Biochemist: The target is a DUF2767 family protein from Rouxiella: MKNSKKEILHSDACRLIGEAALSFAMKGIEADKKSIANFFGKELSEDLSTDSYRKELLTYTIGLLQEPDEKF

The starting antibody Fv, numbered sequentially along each chain, is: VH: DVQLQESGPSLVKPSQTLSLTCSVTGDSITYSQWSWIRKFPGNRLEYMGFVGIRGGTYYNPSLKSRISITRDTSKNQYYLDLNSVTTEDTATYYCANFLLFYWGQGTLVTVSA VL: DIVLTQSPATLSVTPGNSVSLSCRASQSAGFLLHWYQQKSHESPRLLIKYVSNLDSGIPSRFSGSGSGTDFTLSINSVETEDFGMYFCQQGFEYPYTFGGGTKLEIK

Computed backbone of the complex, before any changes:
């Protein structure tokens, strides 16, 4: 149950990141983790909706973008 | 709902290692990132670091050589070790989720000879 | 590090009046700026996330505004339960940092 919800949330987060990155590219804007996280933070700051899933998704997505990079 | 509870000694001698446990209930720690924060006398808050979903860590550079954050997913706990403490490490220590939206109640640790 | 400077350090107010608390960042924190309340002997309580998004259960008399480097927490018609410490925190870049706090006290 919890794993299934996390899988859906993760899949939707990946889609959301891909859509944001594509949007930035179409506008000629550099797409990096900080810029995309800030873009989602802006939506959260402006969002007056009662859609609790979207708020949870955006928050989860920001968390993914802010994880430290693995050492290479 | 997610709940976090700090535990550990309230008194630590200088040069020893300060070791704290955060017990998490209401969610599995495996799929989230988890943080430690401390509050000094005088109301200054310092973000100490976190452990992430893939087991990676981030440590505040001010603490990098002294701090270790680990987790045990089978116990649903994560840990703080702060080496070589001095009286300047006296603070209330909090565990919190990654984004700092949920906090434990805090535990005061005094470093004194 | 992004330094957050809160002003004033202490704000005295009569219940029923409105106040604004300032948080200024040394460099842009974007929209990843959050506000907390801490009363004596309690842990910090999240009030507002992402500049202006009220956390669940927070009274509507609280509001937030700003972006980039200048942020404001507003309390409309302060109530006696609102007295305590207020902190801003940026989640824009590591290490995350906190402001020095504003103490809200009864006038």
């Amino acid at each position: 149950m919890k794993n299934s919800k996390k899988e859906i949330l993760h899949s939707d987060a990946c889609r959301l990141i891909g859509e944001a990155a594509l949007s930035f590219a179409m506008k000629g804007i550099e797409a990096d983790k900080k810029s995309i996280a800030n873009f989602f933070g802006k939506e959260l700051s402006e969002d007056l909706s009662t859609d609790s899933y979207r708020k949870e998704l955006l928050t989860y997505t920001i968390g993914l973008l802010q994880e430290p990079d693995e050492k290479f | 709902d997610v709940q976090l509870q700090e535990s550990g000694p309230s008194l630590v001698k200088p040069s020893q290692t300060l070791s704290l446990t955060c017990s998490v209930t209401g969610d599995s720690i495996t799929y989230s990132q988890w943080s430690w924060i401390r509050k000094f006398p005088g109301n200054r808050l310092e973000y100490m670091g976190f452990v992430g979903i893939r087991g990676g860590t981030y440590y505040n550079p001010s603490l990098k050589s002294r701090i270790s954050i680990t987790r045990d997913t089978s116990k649903n706990q994560y840990y703080l070790d702060l080496n070589s403490v001095t009286t300047e490490d006296t603070a209330t220590y909090y565990c919190a989720n990654f984004l700092l939206f949920y906090w434990g109640q805090g535990t005061l640790v005094t470093v004194s000879a | 590090d992004i330094v957050l400077t809160q002003s004033p350090a202490t704000l005295s107010v009569t219940p029923g009046n409105s106040v604004s608390l300032s948080c200024r960042a040394s460099q842009s924190a974007g929209f990843l700026l959050h506000w907390y309340q801490q009363k004596s002997h309690e842990s910090p309580r999240l009030l507002i996330k992402y500049v202006s998004n009220l956390d669940s259960g927070i009274p509507s008399r609280f509001s937030g505004s700003g972006s980039g480097t200048d942020f404001t927490l507003s309390i409309n018609s302060v109530e006696t339960e609102d007295f305590g410490m207020y902190f801003c925190q940026q989640g824009f870049e590591y290490p995350y940092t906190f402001g020095g706090g504003t103490k809200l006290e009864i006038k």

Structural biologist: All structures and binding changes here are computed predictions, not laboratory measurements.

Biochemist: Take heavy F50V + light G30Q + light F31L. Heavy F50 rests on target P68, light G30 grazes N38, and light F31 lies against G41 and K42, its backbone hydrogen-bonded to N38. Is predicted binding better, or not?

Structural biologist: Not. It's far worse, and no reliable pose emerges. Losing both aromatic rings may remove important packing, but the mutations can't be separated.

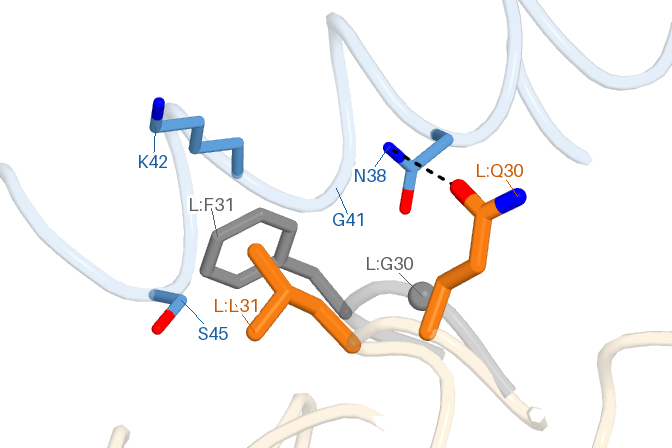
Light F31L and G30Q near target N38, G41, K42 and S45, with old side chains gray, new ones orange and target residues blue. Throughout, dashed lines are the polar contacts of just the one model drawn; a bond that most other predictions lack is treated as absent in the text.

Biochemist: In heavy Y31F + R54L + L99F, the tyrosine touches target K6, while the arginine only brushes E67 and the leucine T59 and Q66. Is predicted binding up, down, or flat?

Structural biologist: Up, making this the baseline. Heavy F31 contacts K6 and E7, and heavy F99 meets T59 and G63, though heavy L54 finds no stable partner. Heavy T30 gains a backbone bond to K6, and heavy I53 reaches Y60. Broader packing may explain the gain.

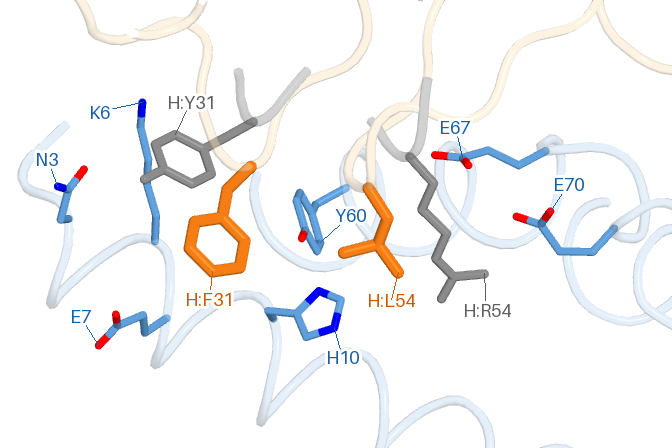
Heavy Y31F and R54L, with target K6, E7, Y60 and E67.

Biochemist: Imagine heavy I53L + light L32N + light Y96D. Heavy I53 sits against target Y60 and L64, with a backbone bond to E67. Light L32 skims A37, G41, I62 and Q66, and light Y96 skims Q66. How would affinity compare?

Structural biologist: Predicted affinity is far lower, with no dependable pose. Small polar side chains may be poor replacements for those greasy light-chain residues.

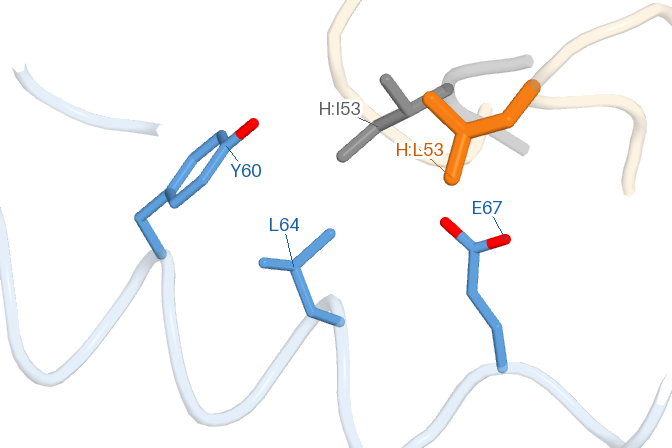
Heavy I53L laid onto the earlier pose, beside target Y60, L64 and E67.

Biochemist: Is heavy F98L + light L32G + light Y96K worth synthesizing for tighter binding? Heavy F98 covers target G63 and Q66, and the light residues have those same glancing contacts.

Structural biologist: No, it's predicted to bind far worse. Light K96 hydrogen-bonds to Q66, but neither heavy L98 nor light G32 keeps a consistent contact. One polar bond probably can't repay the lost packing.

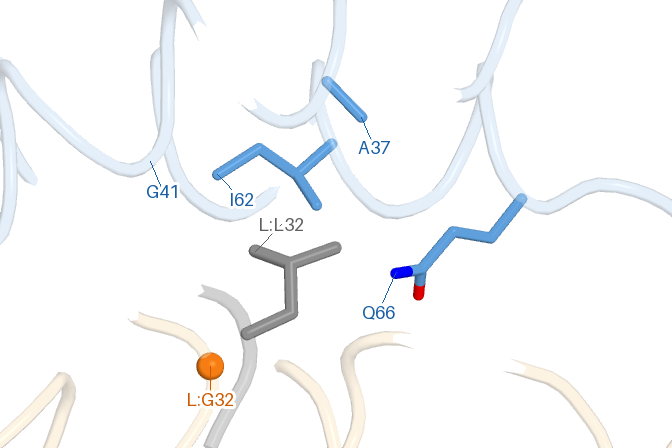
Light L32G, with target A37, G41, I62 and Q66.

Biochemist: Heavy F99L alone restores the original leucine where phenylalanine meets target T59 and G63. Which way does predicted binding move?

Structural biologist: Upward, and this becomes the baseline. Leucine keeps both contacts. Heavy I53 now reaches G63, heavy L54 reaches L64, and heavy Q33 switches its hydrogen bond from E67 to Q66, though heavy F98 leaves G63. The smaller side chain may let its neighbours settle against the helix.

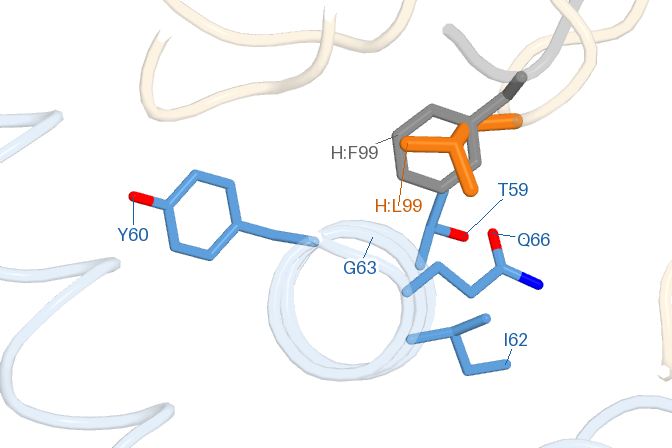
Heavy F99L among target T59, Y60, I62, G63 and Q66.

Biochemist: Light E93 forms a salt bridge with target K34. Is predicted binding better after light E93N, or not?

Structural biologist: Not better; about unchanged, so the baseline stays. Asparagine hydrogen-bonds to K34, suggesting that a neutral polar partner is enough.

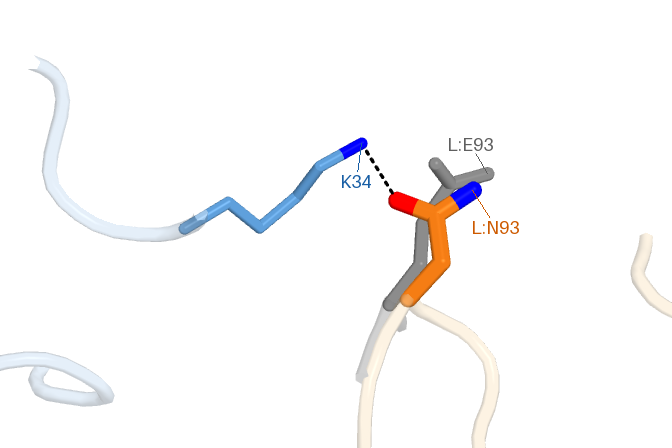
Light E93N beside target K34.

Biochemist: Consider heavy G52K + light G30Q + light G91Q. The first two glycines graze target E67 and N38 respectively, and the third bonds to Q66 through its backbone. Up, down, or flat?

Structural biologist: Far down, in the prediction. Heavy K52 touches E67, light Q30 hydrogen-bonds to N38, and light Q91 keeps the backbone bond. But heavy Q33 loses Q66, and heavy I53 loses G63 and L64. Added bulk seems to displace existing contacts.

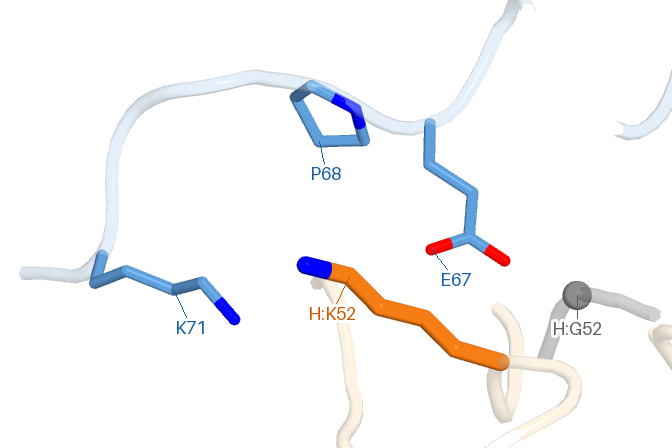
Heavy G52K near target E67, P68 and K71.

Biochemist: Picture heavy F31E + heavy T57D + light Y94G. Heavy F31 has packing and a backbone bond with target K6, heavy T57 brushes P68, and light Y94 bonds to Q66's backbone. How would affinity compare?

Structural biologist: Lower than the baseline's, as modelled. Heavy E31 touches K6 without forming a salt bridge, heavy D57 remains marginal, and light G94 loses contact. Heavy F50 also leaves P68. The acidic stretch around that proline may disfavor an added aspartate.

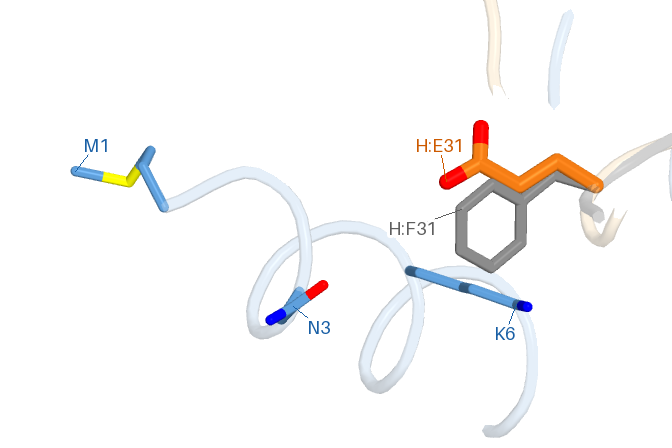
Heavy F31E, with target M1, N3 and K6.

Biochemist: Is heavy F31Y + F50Y + G52R worth making? Those residues currently hold target K6, rest on P68 and graze E67, respectively.

Structural biologist: No, the prediction is far worse. Heavy R52 makes a salt bridge with E67 and heavy Y50 stays on P68, but heavy Y31 loses K6 and heavy I53 slips off Y60 and G63. Charge pairing apparently doesn't compensate for the disturbed packing.

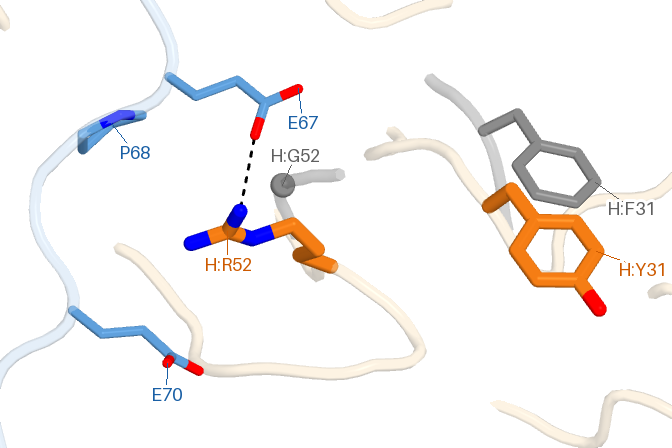
Heavy F31Y and G52R near target E67, P68 and E70, with the old binder laid onto the new pose.

Biochemist: Next is heavy L99V + light F31L + light Y50H. Heavy L99 contacts target T59 and G63, light F31 contacts N38, G41 and K42, and light Y50 spans G41, L44, S45 and I62. Where does predicted binding go?

Structural biologist: Sharply downward, and the pose shifts. Heavy V99 touches T59 and I62, and light H50 hydrogen-bonds to S45, but light L31 disengages. Light S52 and N53 lose their bonds to the target backbone. Target G41 has no side chain, so it probably leaves a flat patch that broad rings cover best.

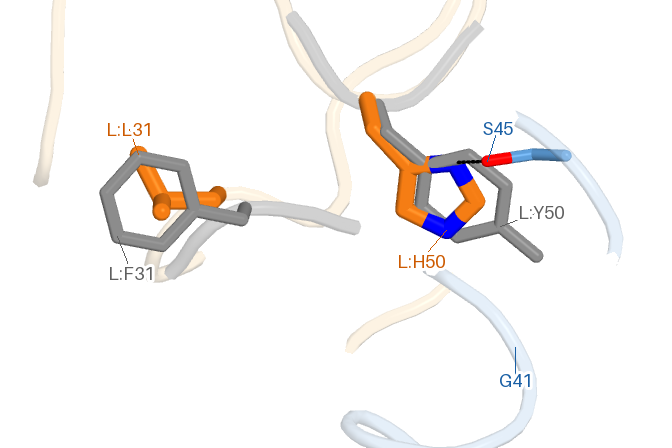
Light Y50H and F31L near target G41 and S45, with the old binder laid onto the new pose.

Biochemist: For heavy I53P + L54Y + L99I, the isoleucine covers target Y60, G63 and L64, the first leucine L64 and E67, and the second T59 and G63. Is predicted binding better, or not?

Structural biologist: Not. It's much worse. Heavy P53 only skims E67 and E70, heavy Y54 moves to F72, and heavy I99 keeps just G63. The backbone bonds from heavy 53 through 56 to E67 vanish. Proline lacks an amide hydrogen and restricts the backbone, so it plausibly disrupts this loop.

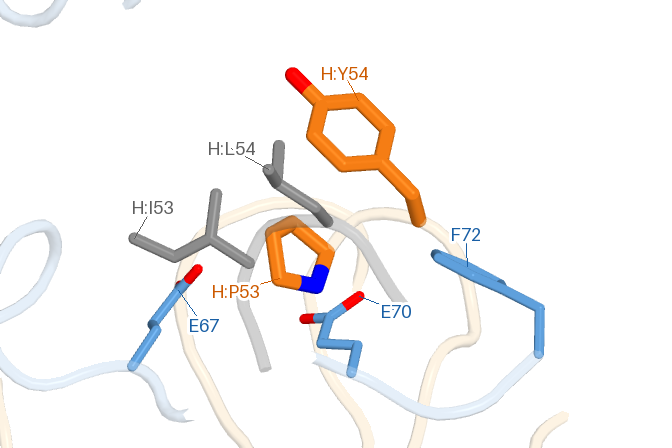
Heavy I53P and L54Y near target E67, E70 and F72, with the old binder laid onto the new pose.

Biochemist: Heavy F31L + G52K + Y58D changes the ring on target K6, the glycine by E67 and a tyrosine against P68. Up, down, or flat?

Structural biologist: Predicted binding is far down. Heavy L31 and D58 retain their partners, and heavy K52 forms a salt bridge with E70. However, heavy Q33 loses Q66, heavy I53 loses G63 and heavy L54 loses L64. Similar losses accompany each long side chain at heavy 52, which suggests crowding.

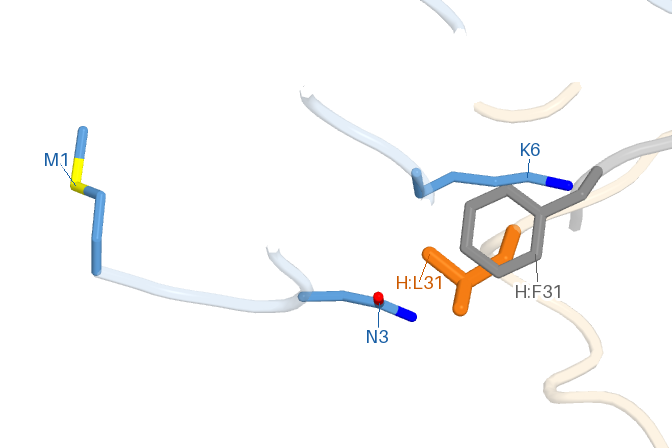
Heavy F31L, with target M1, N3 and K6.

Biochemist: Suppose we take heavy G52N + light G30R + light F31L. The glycines lie just by target E67 and N38, and the ring covers G41 and K42. How would affinity compare?

Structural biologist: Much lower predicted affinity, with no trustworthy pose to explain it. Changing heavy G52 and changing light F31 have each featured in earlier losses, so either could contribute.

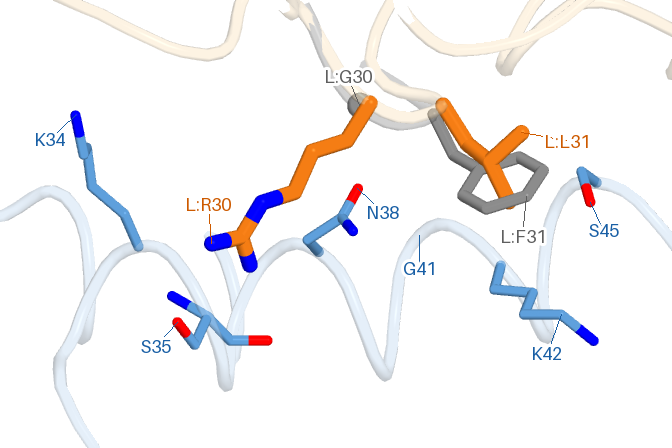
Light F31L and G30R laid onto the earlier pose, near target N38, G41, K42 and S45.

Biochemist: Is light L32F + E93N + Y94W worth synthesizing? The leucine skims target A37, N38, G41, I62 and Q66, the glutamate pairs with K34, and the tyrosine bonds to Q66's backbone.

Structural biologist: Yes, it's predicted to bind better and becomes the baseline. Light F32 settles against A37, G41 and I62, light N93 bonds to K34, and light Y50 and S52 add bonds to S45. Light W94 has no lasting contact, and light Y96 loses its bond to Q66. Since light E93N alone changes little, a ring filling that nonpolar patch is the likeliest explanation, though no variant isolates it.

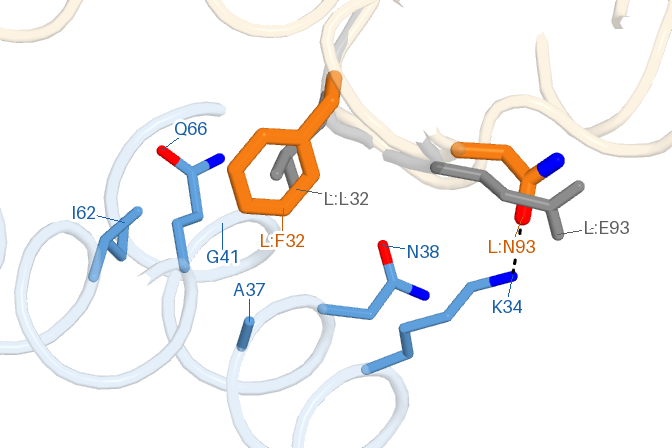
Light L32F and E93N, with target K34, A37, G41 and I62.

Biochemist: Heavy G55 makes a backbone bond to target E67. Which way does heavy G55E move predicted binding?

Structural biologist: Nowhere; it stays about flat, and the baseline stands. Glutamate keeps that bond and adds no contact, presumably because only the backbone is involved.

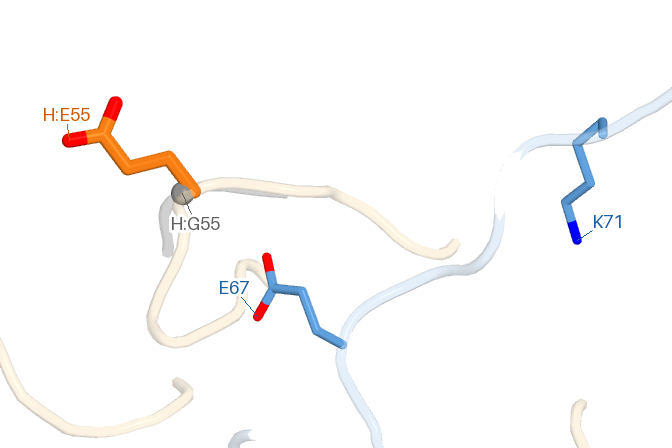
Heavy G55E near target E67 and K71.

Biochemist: Which design comes out best overall?

Structural biologist: The one carrying heavy Y31F + R54L and light L32F + E93N + Y94W. It has a confidently modelled interface and is predicted to bind far better than the start.

Its sequence is: VH: DVQLQESGPSLVKPSQTLSLTCSVTGDSITFSQWSWIRKFPGNRLEYMGFVGILGGTYYNPSLKSRISITRDTSKNQYYLDLNSVTTEDTATYYCANFLLFYWGQGTLVTVSA VL: DIVLTQSPATLSVTPGNSVSLSCRASQSAGFFLHWYQQKSHESPRLLIKYVSNLDSGIPSRFSGSGSGTDFTLSINSVETEDFGMYFCQQGFNWPYTFGGGTKLEIK

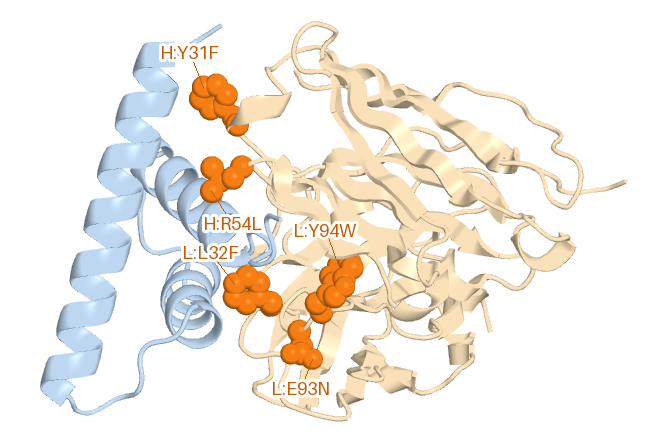
The whole final complex, target pale blue and binder pale orange, with side chains that differ from the start as orange spheres.

Biochemist: What does this target want from a binder?

Structural biologist: The predictions favor aromatic rings at light 31, 32 and 50, covering the target surface around A37, G41, L44 and I62. They favor aliphatic side chains at heavy 53, 54 and 99 along target T59 to L64, with leucine preferred to phenylalanine at heavy 99. Rings at heavy 50 and 58 sit on target P68, and heavy F31 rests on K5 and K6.

Polar contacts complete the fit: the backbone of heavy 53 through 56 holds target E67, heavy Q33 and light G91 hold Q66, and light S52 and N53 bond to S45 and L44. Light 93 accepts glutamate or asparagine, and heavy 55 tolerates glutamate.

The predictions discourage replacing heavy G52, even for a salt bridge, putting proline at heavy 53, or shrinking light 31, 32 or 50. Those warnings all come from combined mutations, so the blame on any one position remains an inference.